Q: What surface does this minibinder cover on its target, a MoaD/ThiS family protein from a Candidatus Bathyarchaeota archaeon?

Target: MEVRIRYLSREMAKLFGSDKKREIISLSDNAKYEDLLNLLNEKYKKAVETLYGGKYREMMSDVFMFICEGNFVEGMSDKKINPNSEVLVAYADIGG

Starting binder: SRETVLAVAAFYLRNIARYKKKVEDQVAASGSEARKRDLRDEYRRKFRESVGDAYETLRFATADPEEFRGQFDALA

The two are predicted to dock like this:
Amino acid sequence: MEVRIRYLSREMAKLFGSDKKREIISLSDNAKYEDLLNLLNEKYKKAVETLYGGKYREMMSDVFMFICEGNFVEGMSDKKINPNSEVLVAYADIGG
Amino acid sequence: SRETVLAVAAFYLRNIARYKKKVEDQVAASGSEARKRDLRDEYRRKFRESVGDAYETLRFATADPEEFRGQFDALA
């Protein structure tokens, strides 16, 4: 199945290894939102290791919100992914 | 869900308020009117960006962002 991801900015997208604000991720047809979150976490770990020299320690779940169909994705982790929906990745740290 | 909408709004409002206080403290500590102006201008720019992000996120959470306009405006 193909899952549509929307990043709030290109800067956030880079933290997930994407050069675009919209990305399509391939998962198994039986994938659950937990599988998507795990894949996003792996993309995040790889990207921040490259950008910050390997020792970036902030956890993905501490920095970002993941929203789909009006709900936090973490609250739906055991549910099958809806292929017709888009997942928003959002970050709100304004002052660093 | 309504719980998600409120949590999103609260998250952005809290972070903006924290940053506003940080900038206000920097302004109060500055002896330079040019520095104070630069700090306020940077706050205003960051504030507008953060409200835009909040509105986009709230729409994605299936909310009308105008519901929270008064609370965001209070931090302008």

A: It covers a largely hydrophobic stretch of strands and neighboring loops. The binder's first helix lies over target F72, M65 and A92, while its second meets target L8, I67 and L88. Both reach target I94. All structures and binding effects here are computed, with no experimental test. The starting binder is our initial reference, and each design mutates the best binder so far.

Q: What happens with A7M and Y12M, in the first helix?

A: Predicted affinity is much lower. In the reference, A7 rests against target F72, and Y12 against target M65 and A92. Methionine may crowd the first site or replace the ring poorly at the second, but the mutant has no reliable placement to inspect.

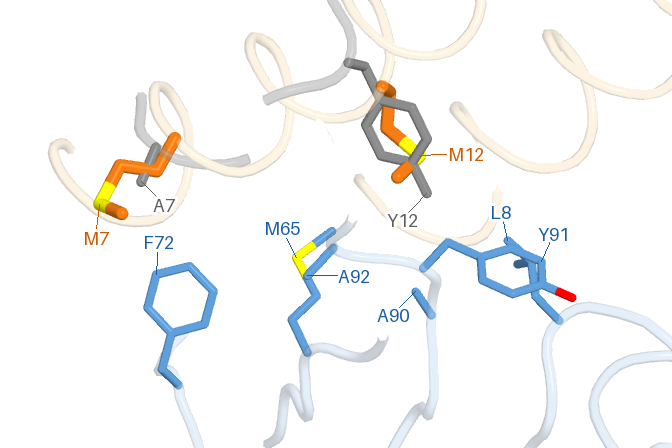
Y12M and A7M near target M65, F72 and A92, with old side chains gray, new ones orange and target residues blue. In every panel, a dashed line is a polar contact in that particular model; the text follows the consensus of the predictions, so the two can differ.

Q: How about Y12I, Y19W, E56I and F60K?

A: They bring a large predicted loss, and the binding arrangement becomes uncertain. E56I removes the charge that pairs with target R6, while F60K puts a charge where a ring covers target I67, V87 and L88. Either could hurt, as could reshaping Y12, or Y19 beside target I94 and G95.

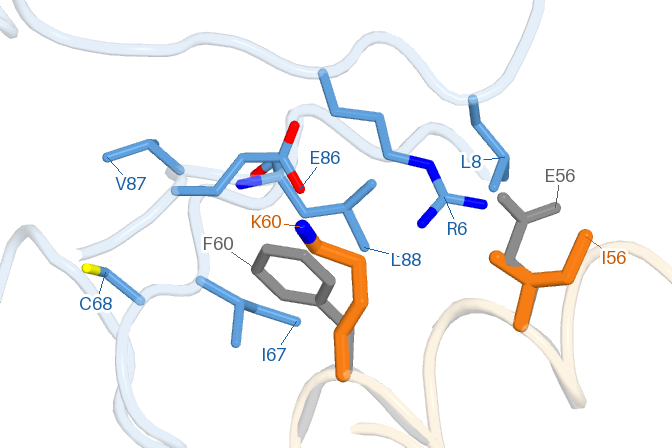
F60K and E56I, overlaid on the reference pose, near target R6, I67 and L88.

Q: And F11L, D53N, E56D and F60Y?

A: This set is predicted to destabilize the complex. F11 normally touches target M65 and A92, and D53 touches target L8. The shorter aspartate at 56 might struggle to reach target R6, but without a trustworthy model, none of the four can be singled out.

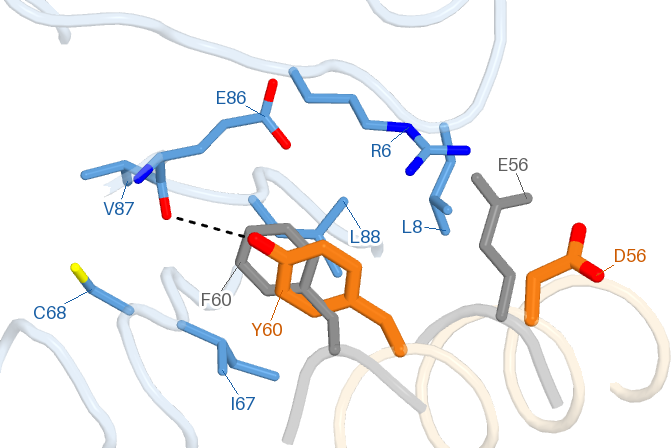
F60Y and E56D near target R6, I67, E86 and L88.

Q: What do R18K and D53R do?

A: Predicted affinity falls, with no clear docking position. R18 has no lasting contact with the target, so suspicion rests more on D53R, which puts a long, positive side chain in place of a short acid beside target L8.

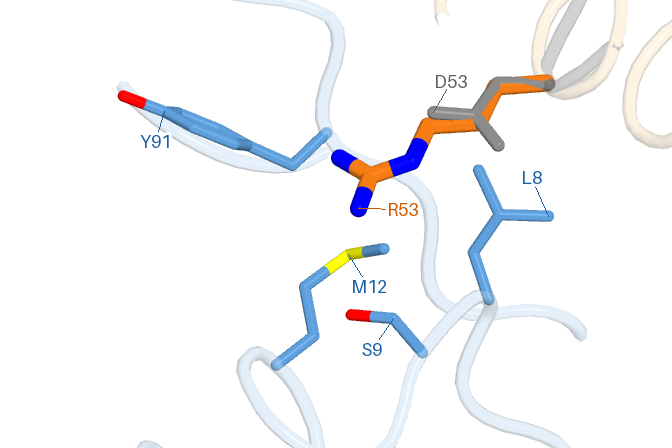
D53R, overlaid on the reference pose, near target L8 and Y91.

Q: What about F11R, Y12F, F47Y and A61M?

A: Predicted affinity is essentially unchanged, so the reference stays. R11 retains the contacts with target M65 and A92 and hydrogen-bonds to the backbone of target D62. F12 adds target Y91 to its neighbors, M61 settles against target I67, which alanine only grazes, and position 47 still just brushes target I94. These extra contacts yield no evident net benefit.

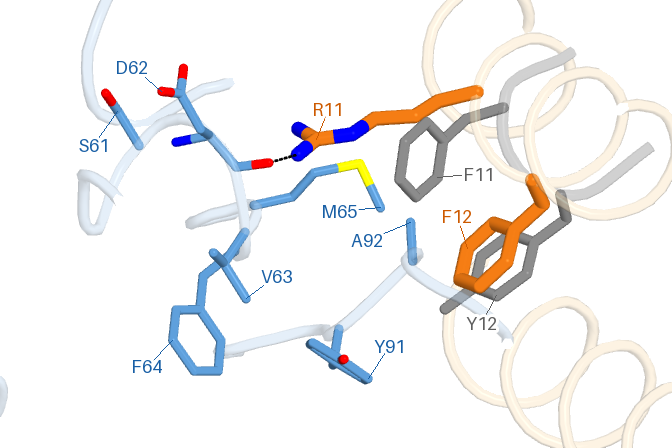
F11R and Y12F near target D62, M65, Y91 and A92.

Q: How does the design with S1N, F11H, Y12M and Y19W fare?

A: It is predicted to destabilize the complex greatly, and its position is unresolved. S1, at the binder's tip, hydrogen-bonds to target G70 and N71 in the reference. Changing it along with three aromatic residues of the first helix may disturb too much of that face at once.

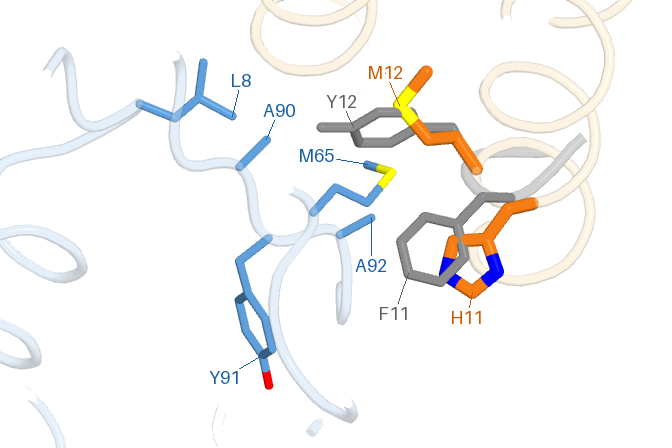
F11H and Y12M, overlaid on the reference pose, near target M65 and A92.

Q: What comes of S50D and F60H, in the second helix?

A: A large predicted loss, with no dependable new contacts to examine. S50 sits against target I94, where a charge may be costly to bury. Histidine is smaller and more polar than F60, and plausibly covers target I67 and L88 less well.

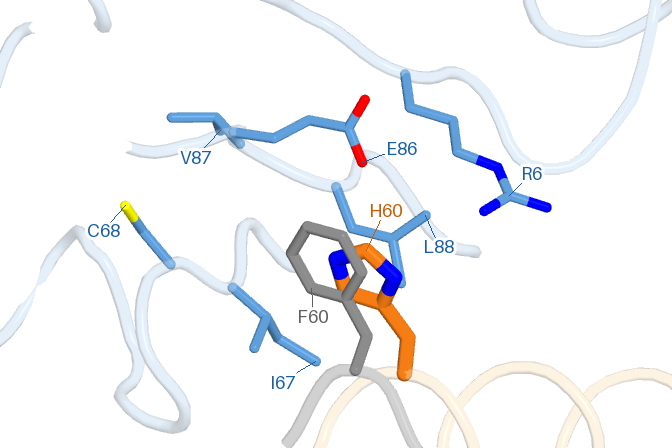
F60H near target I67, E86 and L88.

Q: And V8Q, Y12R, R18E and F60I?

A: Predicted affinity drops sharply, and the fit cannot be modeled with confidence. V8Q puts a polar amide against target F72, and F60I trades a flat ring for a branched chain at target I67 and L88. With two charge changes alongside, the cause remains open.

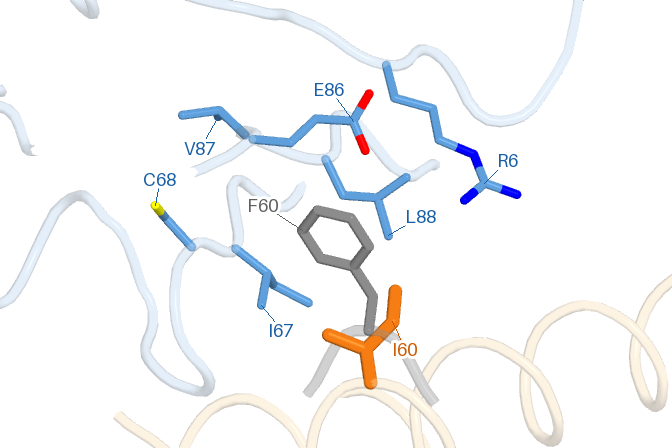
F60I, overlaid on the reference pose, near target I67 and L88.

Q: What is the effect of T4Y and N15M?

A: The pair is predicted to destabilize the complex severely, leaving no convincing arrangement. T4 nestles against target G70, N71 and F72, where tyrosine may be too bulky. Methionine at 15 cannot make asparagine's side-chain hydrogen bond to the backbone of target A92.

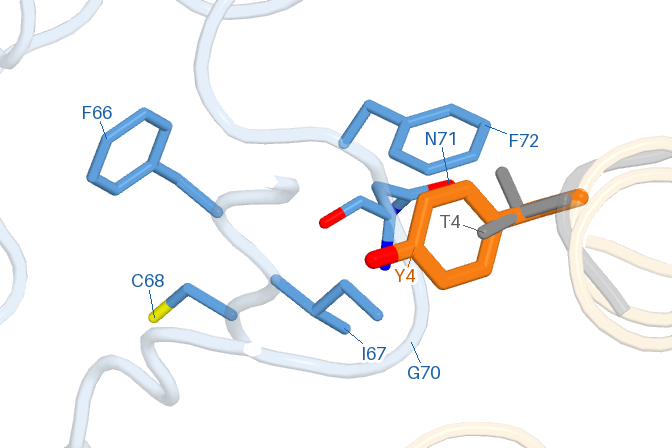
T4Y, overlaid on the reference pose, near target G70, N71 and F72.

Q: What about Y12V and Y19N?

A: The predicted loss is large. Both replace rings with small side chains, which probably leaves target M65, A92 and I94 less covered, though the model is too uncertain to confirm that.

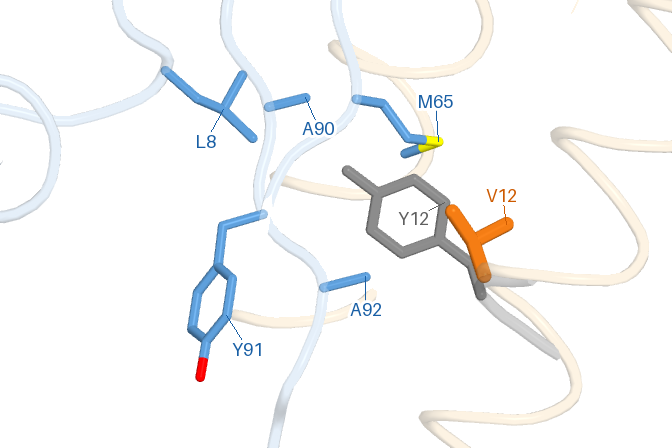
Y12V, overlaid on the reference pose, near target M65 and A92.

Q: How do F11I and F60Y fare?

A: They are predicted to stabilize the complex, and this design becomes the reference. I11 keeps a hydrophobic contact with target M65. Y60 still lies on target I67 and L88, and its hydroxyl allows a hydrogen bond to target E86. That bond is a plausible contributor, although F60Y also appears in an earlier losing design, so its companions matter.

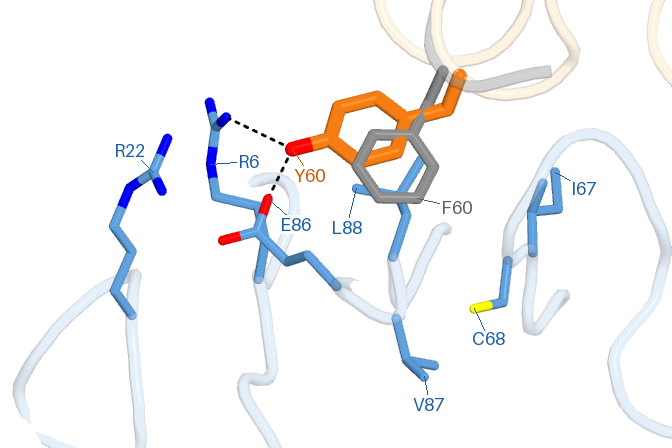
F60Y near target I67, E86 and L88.

Q: What happens with D53N, E56H, A61I and T62V?

A: Predicted affinity is far lower, with no settled binding position. Two acids disappear beside target L8, including the partner of target R6. Branched hydrophobic side chains also arrive at 61 and 62, near target G70, and might fit poorly. These effects cannot be separated.

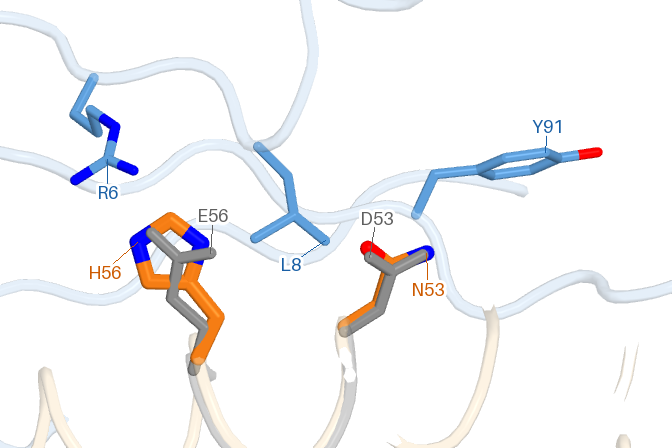
E56H and D53N, overlaid on the reference pose, near target R6, L8 and Y91.

Q: And K46V, F47Q, E56N and Y60F?

A: These give a large predicted loss. N56 lacks the salt bridge to target R6 and only skims target L8 and L88. F60 keeps the hydrophobic contacts and gains a backbone hydrogen bond to target G70, but gives up the bond to target E86. Neither V46 nor Q47 engages the target steadily. Weaker anchoring of the second helix is a reasonable reading.

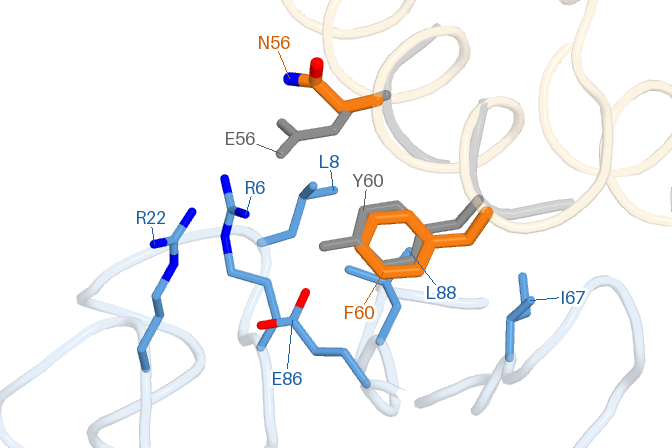
Y60F and E56N near target R6, L8, E86 and L88.

Q: What do S1T and Y12W do?

A: They are predicted to destabilize the complex substantially. T1 bonds to the backbone of target G70 but no longer to target N71. W12 leaves target M65 and A92 for target I94, and binder I11 also loses target M65. The larger ring may not fit where tyrosine sits, and new contacts elsewhere apparently fail to compensate.

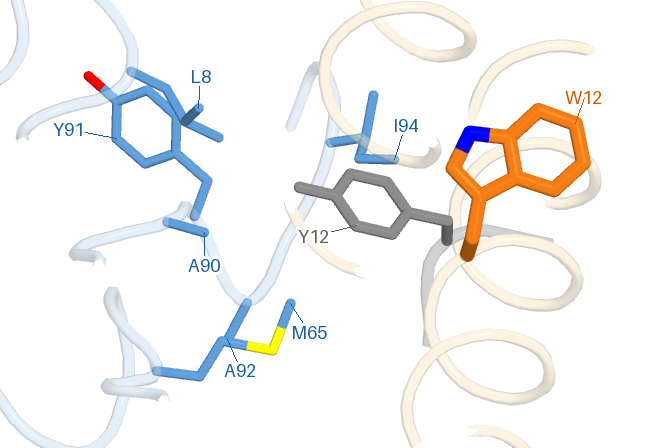
Y12W near target M65, A92 and I94.

Q: How about Y12R, F47Y, A61M and T62N?

A: This is a large predicted gain, and all four carry into the new reference. R12 leaves target M65, lies along target Y91 and A92, and hydrogen-bonds to the Y91 backbone, suiting arginine's long stem and polar tip. M61 fills in against target I67 and G70. Y47 makes no stable target contact, and N62 gives up threonine's contact with target G70.

Elsewhere, binder V8, N15 and D53 pick up target M65, D93 and Y91, respectively. Binder E56 loses its salt bridge, so that pairing seems dispensable here. The gain belongs to the combination, since Y12R appears in an earlier loss, and F47Y and A61M in a neutral design.

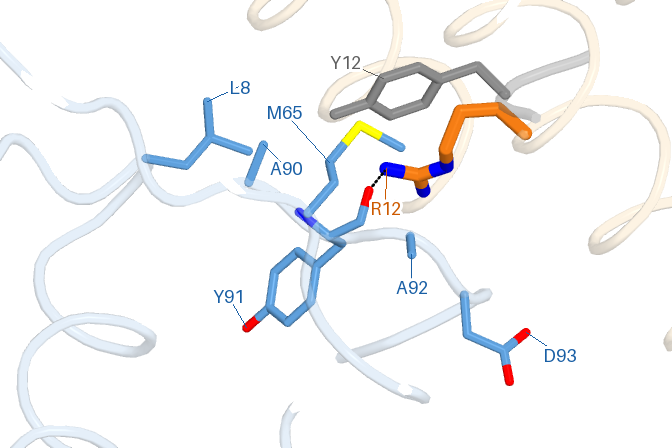
Y12R near target M65, Y91 and A92.

Q: What about T4I, A7L, I11V and Y47F?

A: Predicted affinity is much lower, and no credible placement emerges. Isoleucine lacks the hydroxyl available to T4, which hydrogen-bonds to the backbone of target G70. Leucine at 7 may crowd target F72, and valine at 11 offers target M65 less surface. Y47 has no regular target contact to lose.

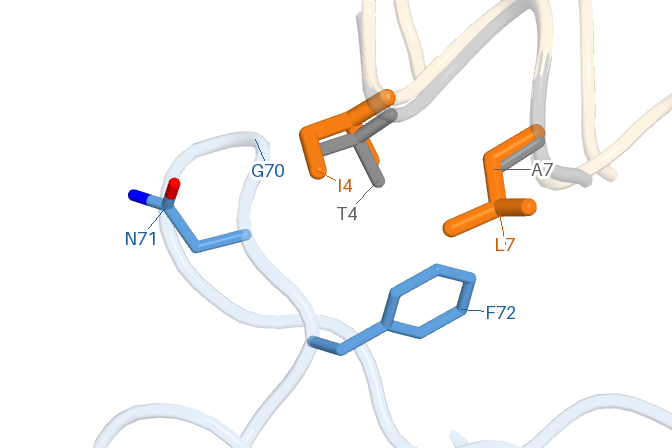
T4I and A7L near target G70, N71 and F72.

Q: Which design comes out best overall?

A: The one carrying F11I, Y12R, F47Y, F60Y, A61M and T62N. Its predicted affinity is far higher than that of the starting binder, and its interface is modeled with confidence.

Final binder: SRETVLAVAAIRLRNIARYKKKVEDQVAASGSEARKRDLRDEYRRKYRESVGDAYETLRYMNADPEEFRGQFDALA

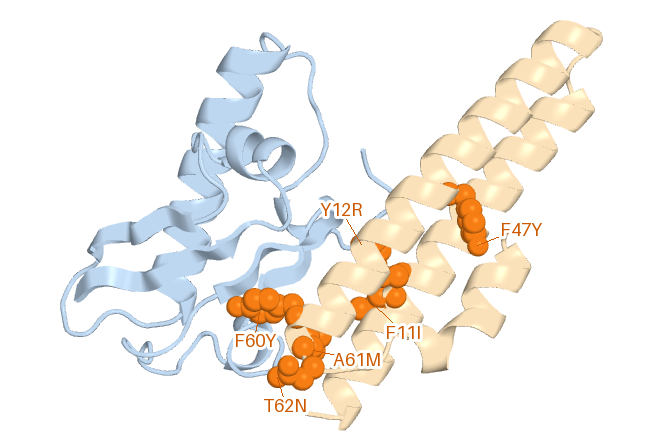
The whole final complex, with the target pale blue, the binder pale orange and side chains that differ from the start as orange spheres.

Q: What does this target want from a binder?

A: The predictions favor hydrophobic coverage with hydrogen bonds along its edges. On the first helix, that means small residues against the target's G70 to F72 loop: polar S1 and T4, and nonpolar A7 and V8. Binder I11 covers target M65, R12 and N15 bond to the target backbone at Y91 and A92, and Y19 covers target I94.

On the second helix, they favor tyrosine at 60, with its ring on target L88 and its hydroxyl available to target E86, and methionine at 61 against target I67. Acids at 53 and 56 remain beside target L8, and every design replacing either fares worse.

The predictions argue against added bulk at 4 and 7, tryptophan or aliphatic residues at 12, replacing Y19, and lysine, histidine or isoleucine at 60. Because every design combines mutations, these preferences are inferences about each position.